Interviewer: What surface of the target does this antibody cover?

Designer: Mostly one helical face of a putative transcriptional regulator from Marinitoga, where charged side chains lie among hydrophobic ones. Every structure and outcome here comes from computational prediction, with nothing measured in an assay.

Interviewer: The target sequence is: MNSANKCKIFQKSGKLICDLLLILIAEKPSYGYELSNRLCEMGITIPEGIGQKGRVYRALSDLEKRGEIEFDWDTTSSPPRKIYKVTEKGKERMKRFISEMEEQIIVLKNFINKAKENI

The starting antibody Fv is: VH: EVQLVESGGGLVKPGGSLRLSCAASGFTFSNHFMHWVRQTPEKRLEWVATILTLTLKTYFPDSVKGRFTISRDNAKNSLYLQMNSLRAEDTAVYYCARRLLRLGGSSGTVMDVWGQGTTVTVSS VL: DIVMTQTPLSLSVTPGQPASISCKSSQRLDDDDGKSYLNWYLQKPGQSPQLLIYYVSSRASGVPDRFSGSGSGTDFTLKISRVEAEDVGVYYCMQGFSTSSTFGGGTKVEIK

Modelled complex:
């Protein structure tokens, strides 16, 4: 155990984006091209720039490699598009996500309270 | 001085109900998820319920789902297990357990404090 | 559910000698951060279970350094370098990876 590990309170941004995409896909099966806008509708802004689209597609690739999402081909479009859906492994990851986020909220609320006490 | 004390165990007939309580002291109860774990006469340990602290989300194994309810009162530092439709296989010592508060991207379940247990016997 | 298998079921150990307990899981207990969510508990005679080791190898507060844990993936080991009389009891592994936590069947450790 070292002190660097004791102070980690937030996920790396890539892991968080994966988890948020997983949740959106679980809500309804989704095409990759619409997910950036859906994140924005939930209040999550991915910084504009050359890497914005790549971040979403990299996260989808990571989720697929971990077996948390899968896709079918939608051949009614030209070119064909992937439509993603959540697997059972992805559902288990979402249960763990709930616990992880609640722990982070607890810590943040404790610090909000400390800040309120010192002003 | 961290302490968990269970109560409410006893003898009950099959199909009956029982409510267990767990009193917590010596720590900030509302910071911790809580669990119930039972130990059968064969000394097997079985997790039976979890409750989170902010959302109050609950989890159960299939063996008790629909029959057991877990609840908490953070103002009273108290945890409860309502057991309905009891069966002989529910006979066990019931422990409440505190989940270690861990920060970071992965929390995993670690039960760092356990109570002394309360005995439930389901018998005709 | 993730099945946890402990071996041996019991150990009879001469004081001062080492002991080793194996725990195997039916699936991996790690995620992409490299941590394995495997815990060890000790239940001494007449007592409730107590946390001994968490995350495979982290000792809980007050646990002597003669206790060590190791392993990864699906295979985990608890070692006691020199067994003392106070170490008698039943040792349980537990996976905390899934929201449906499961325990091994226990290993009873006795003094010869």
């Amino acid at each position: 155990m070292n002190s660097a590990n004791k102070c980690k309170i937030f996920q790396k941004s890539g892991k968080l984006i994966c988890d948020l995409l997983l949740i959106l896909i679980a809500e309804k099966p989704s095409y990759g091209y619409e997910l950036s806008n859906r994140l924005c509708e939930m209040g999550i802004t991915i910084p504009e720039g050359i890497g914005q689209k790549g971040r979403v597609y990299r996260a989808l690739s990571d989720l697929e490699k971990r077996g948390e999402i899968e896709f079918d081909w939608d051949t009614t479009s030209s070119p064909p598009r992937k439509i993603y859906k959540v697997t059972e492994k992805g559902k288990e990851r979402m249960k763990r996500f709930i616990s992880e986020m609640e722990e982070q909220i607890i810590v943040l609320k404790n610090f909000i309270n400390k800040a309120k006490e010192n002003i | 001085e961290v302490q968990l004390v269970e109560s409410g165990g006893g003898l009950v007939k099959p199909g009956g109900s029982l409510r267990l309580s767990c009193a917590a002291s010596g720590f900030t109860f509302s910071n911790h998820f809580m669990h119930w774990v039972r130990q059968t006469p064969e000394k097997r340990l079985e997790w039976v319920a979890t409750i989170l602290t902010l959302t109050l989300k609950t989890y159960f194994p299939d063996s008790v789902k629909g029959r057991f309810t877990i609840s908490r009162d953070n103002a009273k530092n108290s945890l409860y297990l309502q057991m309905n439709s009891l069966r002989a296989e529910d006979t066990a010592v019931y422990y409440c357990a505190r989940r270690l508060l861990r920060l970071g991207g992965s929390s995993g379940t670690v039960m760092d404090v356990w109570g002394q247990g309360t005995t439930v016997t389901v018998s005709s | 559910d993730i099945v946890m298998t402990q071996t041996p079921l019991s150990l009879s150990v001469t004081p001062g000698q080492p002991a080793s307990i194996s725990c195997k899981s039916s699936q991996r207990l790690d995620d992409d951060d490299g941590k394995s969510y495997l815990n060890w508990y000790l239940q001494k005679p007449g007592q409730s279970p107590q946390l001994l080791i968490y995350y495979v190898s982290s000792r809980a507060s007050g646990v002597p350094d003669r206790f060590s844990g190791s392993g990864s993936g699906t295979d985990f080991t608890l070692k006691i370098s020199r067994v003392e009389a106070e170490d008698v009891g039943v040792y349980y592994c537990m996976q905390g990876f899934s929201t449906s936590s499961t325990f091994g069947g226990g290993t009873k450790v006795e003094i010869k």

Numbering is sequential along each chain. Binder residues carry HC or LC, for heavy or light chain, and all others are the target's. Tell me if HC L52D/S106T compromises binding.

Designer: Yes, predicted binding is compromised. HC Leu52 rests against Glu102 and HC Ser106 grazes Glu100, whereas the variant cannot be placed reliably. An aspartate beside Glu102 may be repelled, but the two mutations aren't separated.

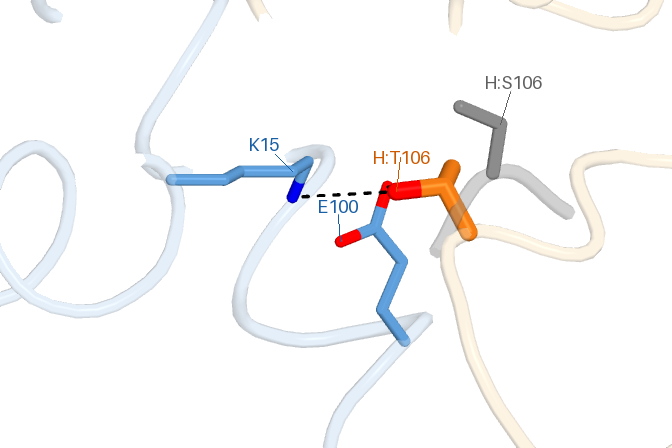
HC S106T near Lys15 and Glu100, with the old side chain gray, the new one orange and target residues blue. Each close-up shows one of several predicted models, with close polar atoms joined by dashes; the text goes by what most predictions agree on, which may be fewer bonds.

Interviewer: Does HC N31D show enhanced affinity over the incumbent, our best design so far?

Designer: No, predicted affinity is comparable, so the starting design stays. Like the asparagine, the aspartate lies against Ile106. It adds a salt bridge to Lys109 and a hydrogen bond to Asn110, which perhaps only repay the cost of shedding water.

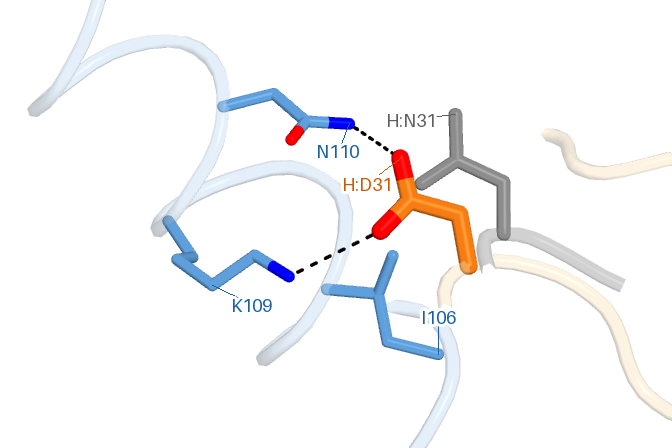
HC N31D beside Ile106, Lys109 and Asn110.

Interviewer: Is HC F33K/L54E harmful or helpful?

Designer: Very harmful, the prediction suggests. HC Phe33 covers Ser99, Glu102 and Glu103, while HC Leu54 touches Glu102, Ile105 and Ile106 and hydrogen-bonds to Glu102 through its backbone. No dependable bound structure emerges for the variant. Trading this packing for charges is probably costly, though either mutation could be responsible.

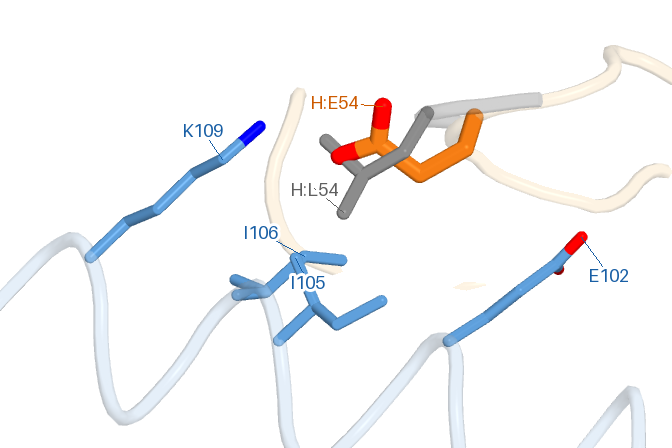
HC L54E with Glu102, Ile105, Ile106 and Lys109.

Interviewer: Tell me if LC F97W compromises binding.

Designer: No, modelled binding is intact but no better, so it isn't kept. LC Phe97 leans on Arg96. Tryptophan does too, adding a backbone hydrogen bond there and reaching Glu92, without evident benefit.

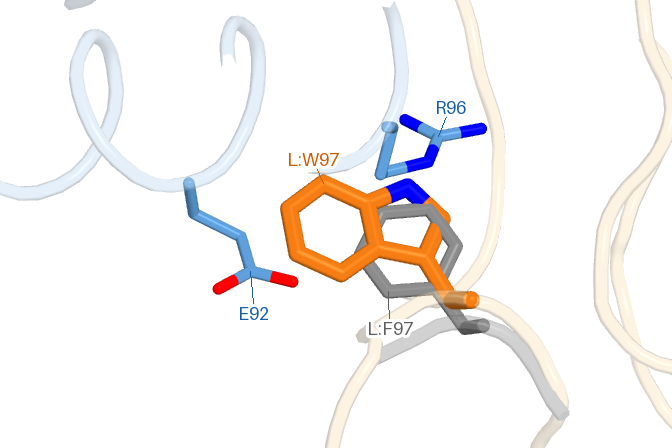
LC F97W next to Glu92 and Arg96.

Interviewer: Does HC G105A enhance affinity over the incumbent?

Designer: No, computed affinity is similar, and glycine stays. HC Gly105 only brushes Gln11. Alanine settles against Lys8, but HC Ser107 loses its hydrogen bond to Glu103, so the changes may cancel.

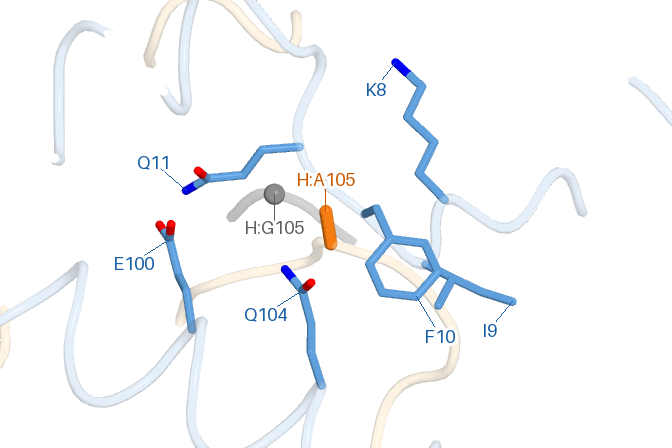
HC G105A with Lys8, Gln11 and nearby target residues.

Interviewer: Is HC N31D/LC D32Y harmful or helpful?

Designer: Helpful, by prediction, and both mutations enter the incumbent. LC Asp32 forms a salt bridge with Arg66. Tyrosine instead nestles among Lys15, Cys18, Asp62, Leu63, Arg66 and Arg93, hydrogen-bonding to Glu68 and the Asp62 backbone. Nearby, LC Asp30 gains a salt bridge and a backbone hydrogen bond to Arg66, and LC Asp31 pairs with Arg93. HC Asp31 keeps the Ile106 contact and bonds to Asn110. Since HC N31D alone changes little, I infer that the tyrosine matters, by itself or in combination.

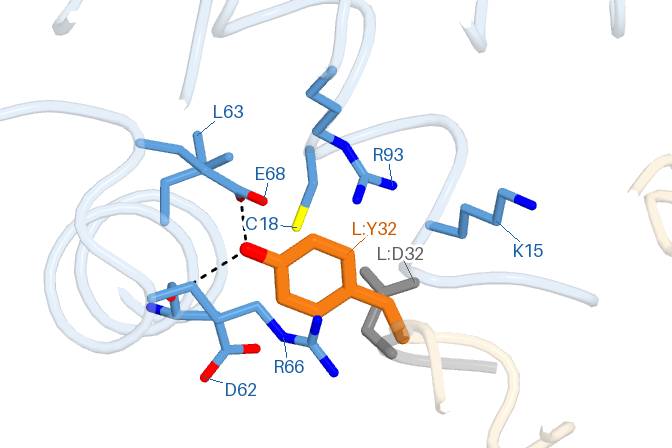
LC D32Y among Lys15, Cys18, Asp62, Arg66, Glu68 and Arg93, with the old binder laid onto the new pose.

Interviewer: Tell me if HC F33I/LC D33F compromises binding.

Designer: Yes, it is expected to weaken, so the incumbent stands. Isoleucine retains the phenylalanine's contacts with Ser99 and Glu103 but not Glu102, to which HC Thr53 gains a hydrogen bond. LC Phe33 still touches Lys15 but cannot make the aspartate's salt bridge. The binder shifts, breaking the links from LC Asp30 to Arg66 and LC Asp31 to Arg93. Lost charge pairing is a plausible cause, but this variant isolates neither mutation.

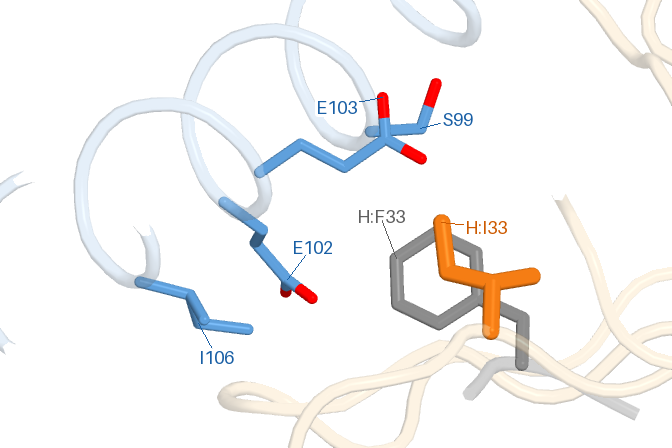
HC F33I facing Ser99, Glu102, Glu103 and Ile106.

Interviewer: Does the HC S107K/LC Y32K variant show enhanced affinity?

Designer: No, predicted affinity is greatly diminished. In the incumbent, HC Ser107 sits against Glu100 and LC Tyr32 makes its broad contacts; the variant has no trustworthy placement. A lysine among Lys15, Arg66 and Arg93 would probably be repelled, although the bulkier HC Lys107 may contribute.

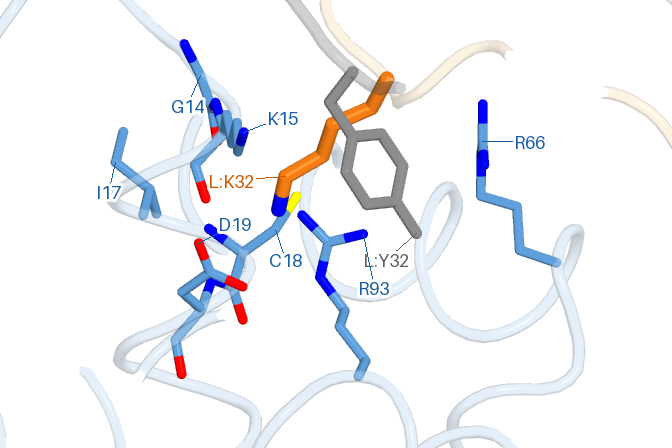
LC Y32K near Lys15, Cys18, Arg66 and Arg93, with the variant laid onto the earlier design's pose.

Interviewer: Is HC K57L/L103Y harmful or helpful?

Designer: Helpful, as modelled, and both are carried forward. HC Lys57 has no lasting contact, while leucine finds Ile98. HC Leu103 touches Val107, while tyrosine also spans Gln104 and Leu108. The salt bridges from LC Asp30 to Arg66 and LC Asp33 to Lys15 disappear. Wider hydrophobic coverage seems to outweigh that, though I can't divide the credit.

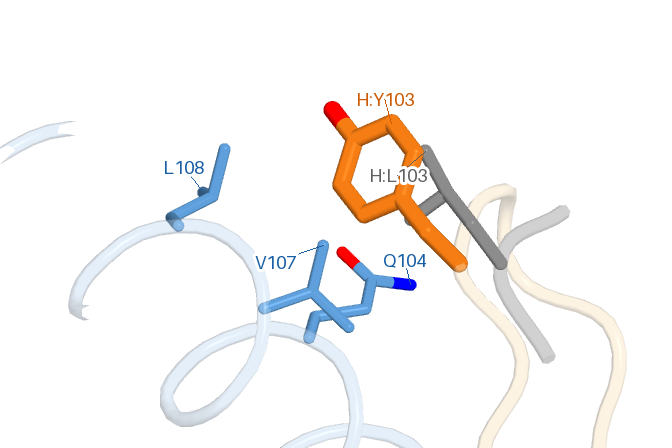
HC L103Y alongside Gln104, Val107 and Leu108.

Interviewer: Tell me if HC T53W/Y103L compromises binding.

Designer: Yes, computed binding suffers, and neither is kept. Tryptophan preserves the threonine's backbone bond to Glu102 and contact with Ile106. It also presses on Glu102 and Ile105 and bonds to the Glu102 backbone. However, leucine gives up Gln104 and Leu108, HC Leu54 leaves Ile106, and HC Leu101 leaves Glu103. HC Asp31 trades Asn110 for Lys109. Crowding by tryptophan, removal of tyrosine or both could explain it.

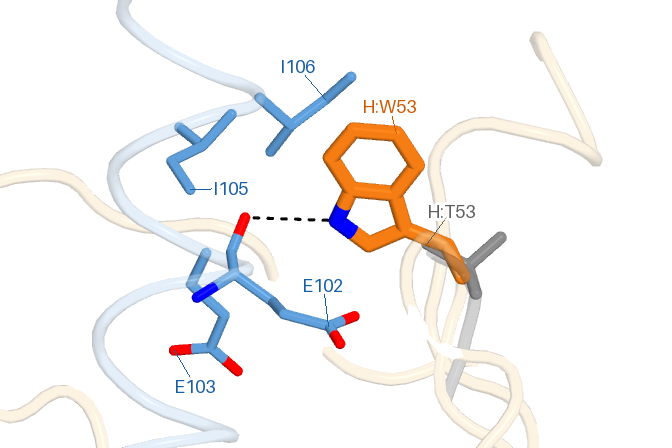
HC T53W with Glu102, Glu103, Ile105 and Ile106.

Interviewer: Does LC Y32D show enhanced affinity over the incumbent?

Designer: No, it is predicted to be comparable, and tyrosine stays. Aspartate exchanges the ring's broad packing and Glu68 hydrogen bond for contact and a salt bridge with Arg66, while LC Asp31 loses its Lys15 packing and Arg93 bridge. So tyrosine is dispensable in this background, possibly because a negative charge also suits this basic patch.

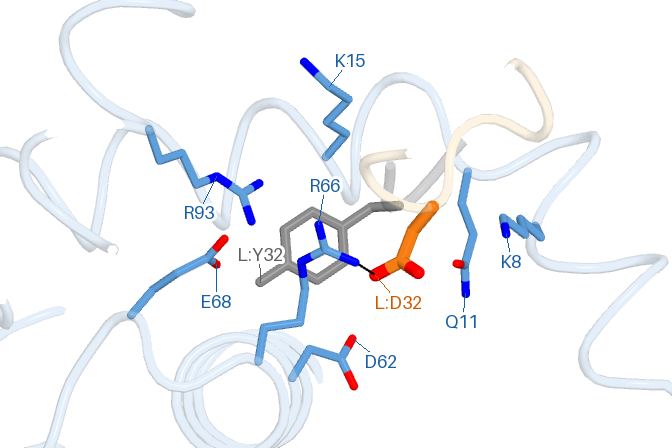
LC Y32D amid Lys15, Asp62, Arg66, Glu68 and Arg93.

Interviewer: Is HC L100R/S106E harmful or helpful?

Designer: Neither, going by the prediction, so the incumbent holds. Leucine and arginine alike merely skim Glu103. HC Ser106 also grazes Glu103, and glutamate there finds no stable partner. Both positions look too peripheral for these charges to matter.

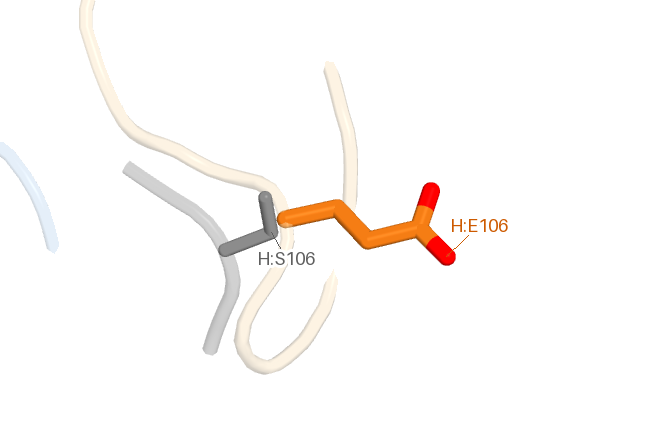
HC S106E, with no target residue near enough to draw.

Interviewer: Tell me if HC L54I/LC D30T compromises binding.

Designer: No, expected binding is about the same, and neither is adopted. Isoleucine keeps the leucine's hold on Glu102 and Ile105 but misses Ile106. Threonine loses the aspartate's backbone bond to Arg66, and LC Tyr32 draws away from Cys18, Asp62 and Arg93. HC Asp31 gains a salt bridge to Lys109, but the contacts don't clearly explain why the losses cost so little.

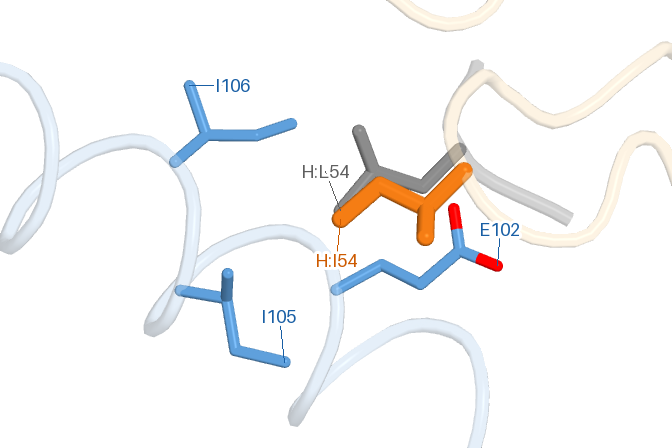
HC L54I beside Glu102, Ile105 and Ile106.

Interviewer: Does HC Y59D/LC Y32I enhance affinity?

Designer: No, modelled affinity is comparable, leaving the incumbent in place. HC Tyr59 lies along Lys95, and aspartate substitutes a salt bridge. LC Ile32 retains only Cys18 and Arg66 of the tyrosine's partners. LC Asp31 gains a bridge to Arg66, while LC Ser98 loses a hydrogen bond to Glu92. Charge pairing may offset the reduced packing.

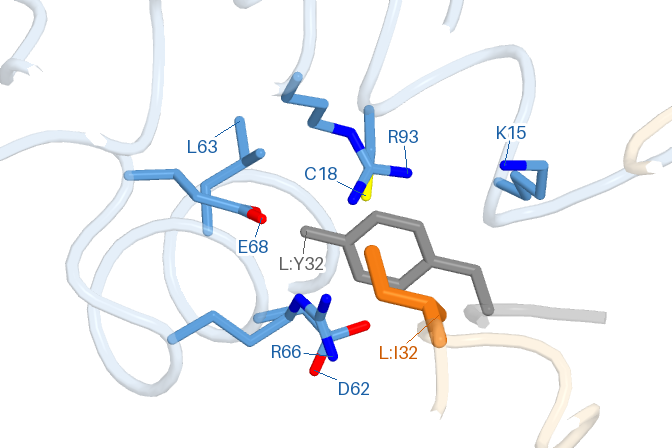
LC Y32I with Cys18, Arg66 and surrounding target residues.

Interviewer: Is HC F33I alone harmful or helpful?

Designer: Helpful, the computation indicates, and it joins the incumbent. Isoleucine again keeps Ser99 and Glu103 and releases Glu102. HC Thr53 gains a hydrogen bond to Glu102 and HC Leu52 reaches Ser99, so the smaller side chain may let their loop settle closer. That casts suspicion on LC D33F in the earlier pairing, although the background has since changed.

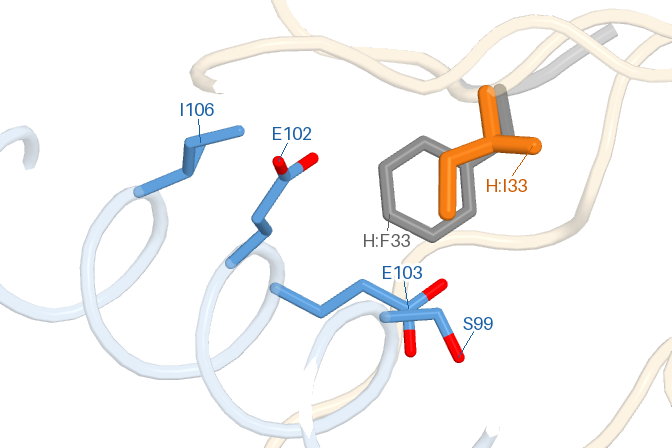
HC F33I near Ser99, Glu102, Glu103 and Ile106.

Interviewer: Which design is best overall?

Designer: The one carrying HC N31D/F33I/K57L/L103Y and LC D32Y. It is predicted to bind far better than the start, with moderate confidence in its interface. Its sequence is: VH: EVQLVESGGGLVKPGGSLRLSCAASGFTFSDHIMHWVRQTPEKRLEWVATILTLTLLTYFPDSVKGRFTISRDNAKNSLYLQMNSLRAEDTAVYYCARRLLRYGGSSGTVMDVWGQGTTVTVSS VL: DIVMTQTPLSLSVTPGQPASISCKSSQRLDDYDGKSYLNWYLQKPGQSPQLLIYYVSSRASGVPDRFSGSGSGTDFTLKISRVEAEDVGVYYCMQGFSTSSTFGGGTKVEIK

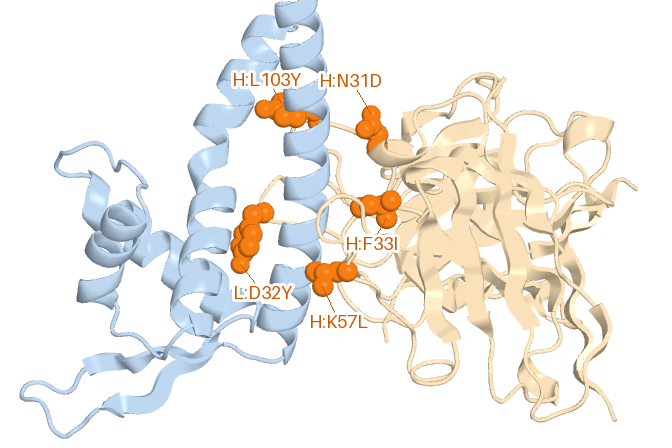
The whole final complex, with the target pale blue, the binder pale orange and side chains that differ from the start as orange spheres.

Interviewer: What does this target want from a binder?

Designer: The predictions favor polar anchors on its glutamates, surrounded by packing. HC Thr53, Leu54 and Thr55 hold Glu102 through their backbones and the threonine hydroxyls, and HC Arg99 pairs with Glu103. Around them, isoleucine is preferred to phenylalanine at HC 33, and aliphatic side chains suit HC 52 and 54. HC Leu57 and Tyr103, favored as a pair, extend coverage from Ile98 to Leu108.

The basic patch of Lys15, Arg66, Arg93 and Arg96 is met by aspartates at LC 30, 31 and 33. Tyrosine fits LC 32, though aspartate and isoleucine appear tolerated.

The warnings all come from paired mutations: avoid charges at HC 33, 52 and 54, lysines at LC 32 and HC 107, phenylalanine at LC 33, and tryptophan at HC 53 combined with loss of HC Tyr103.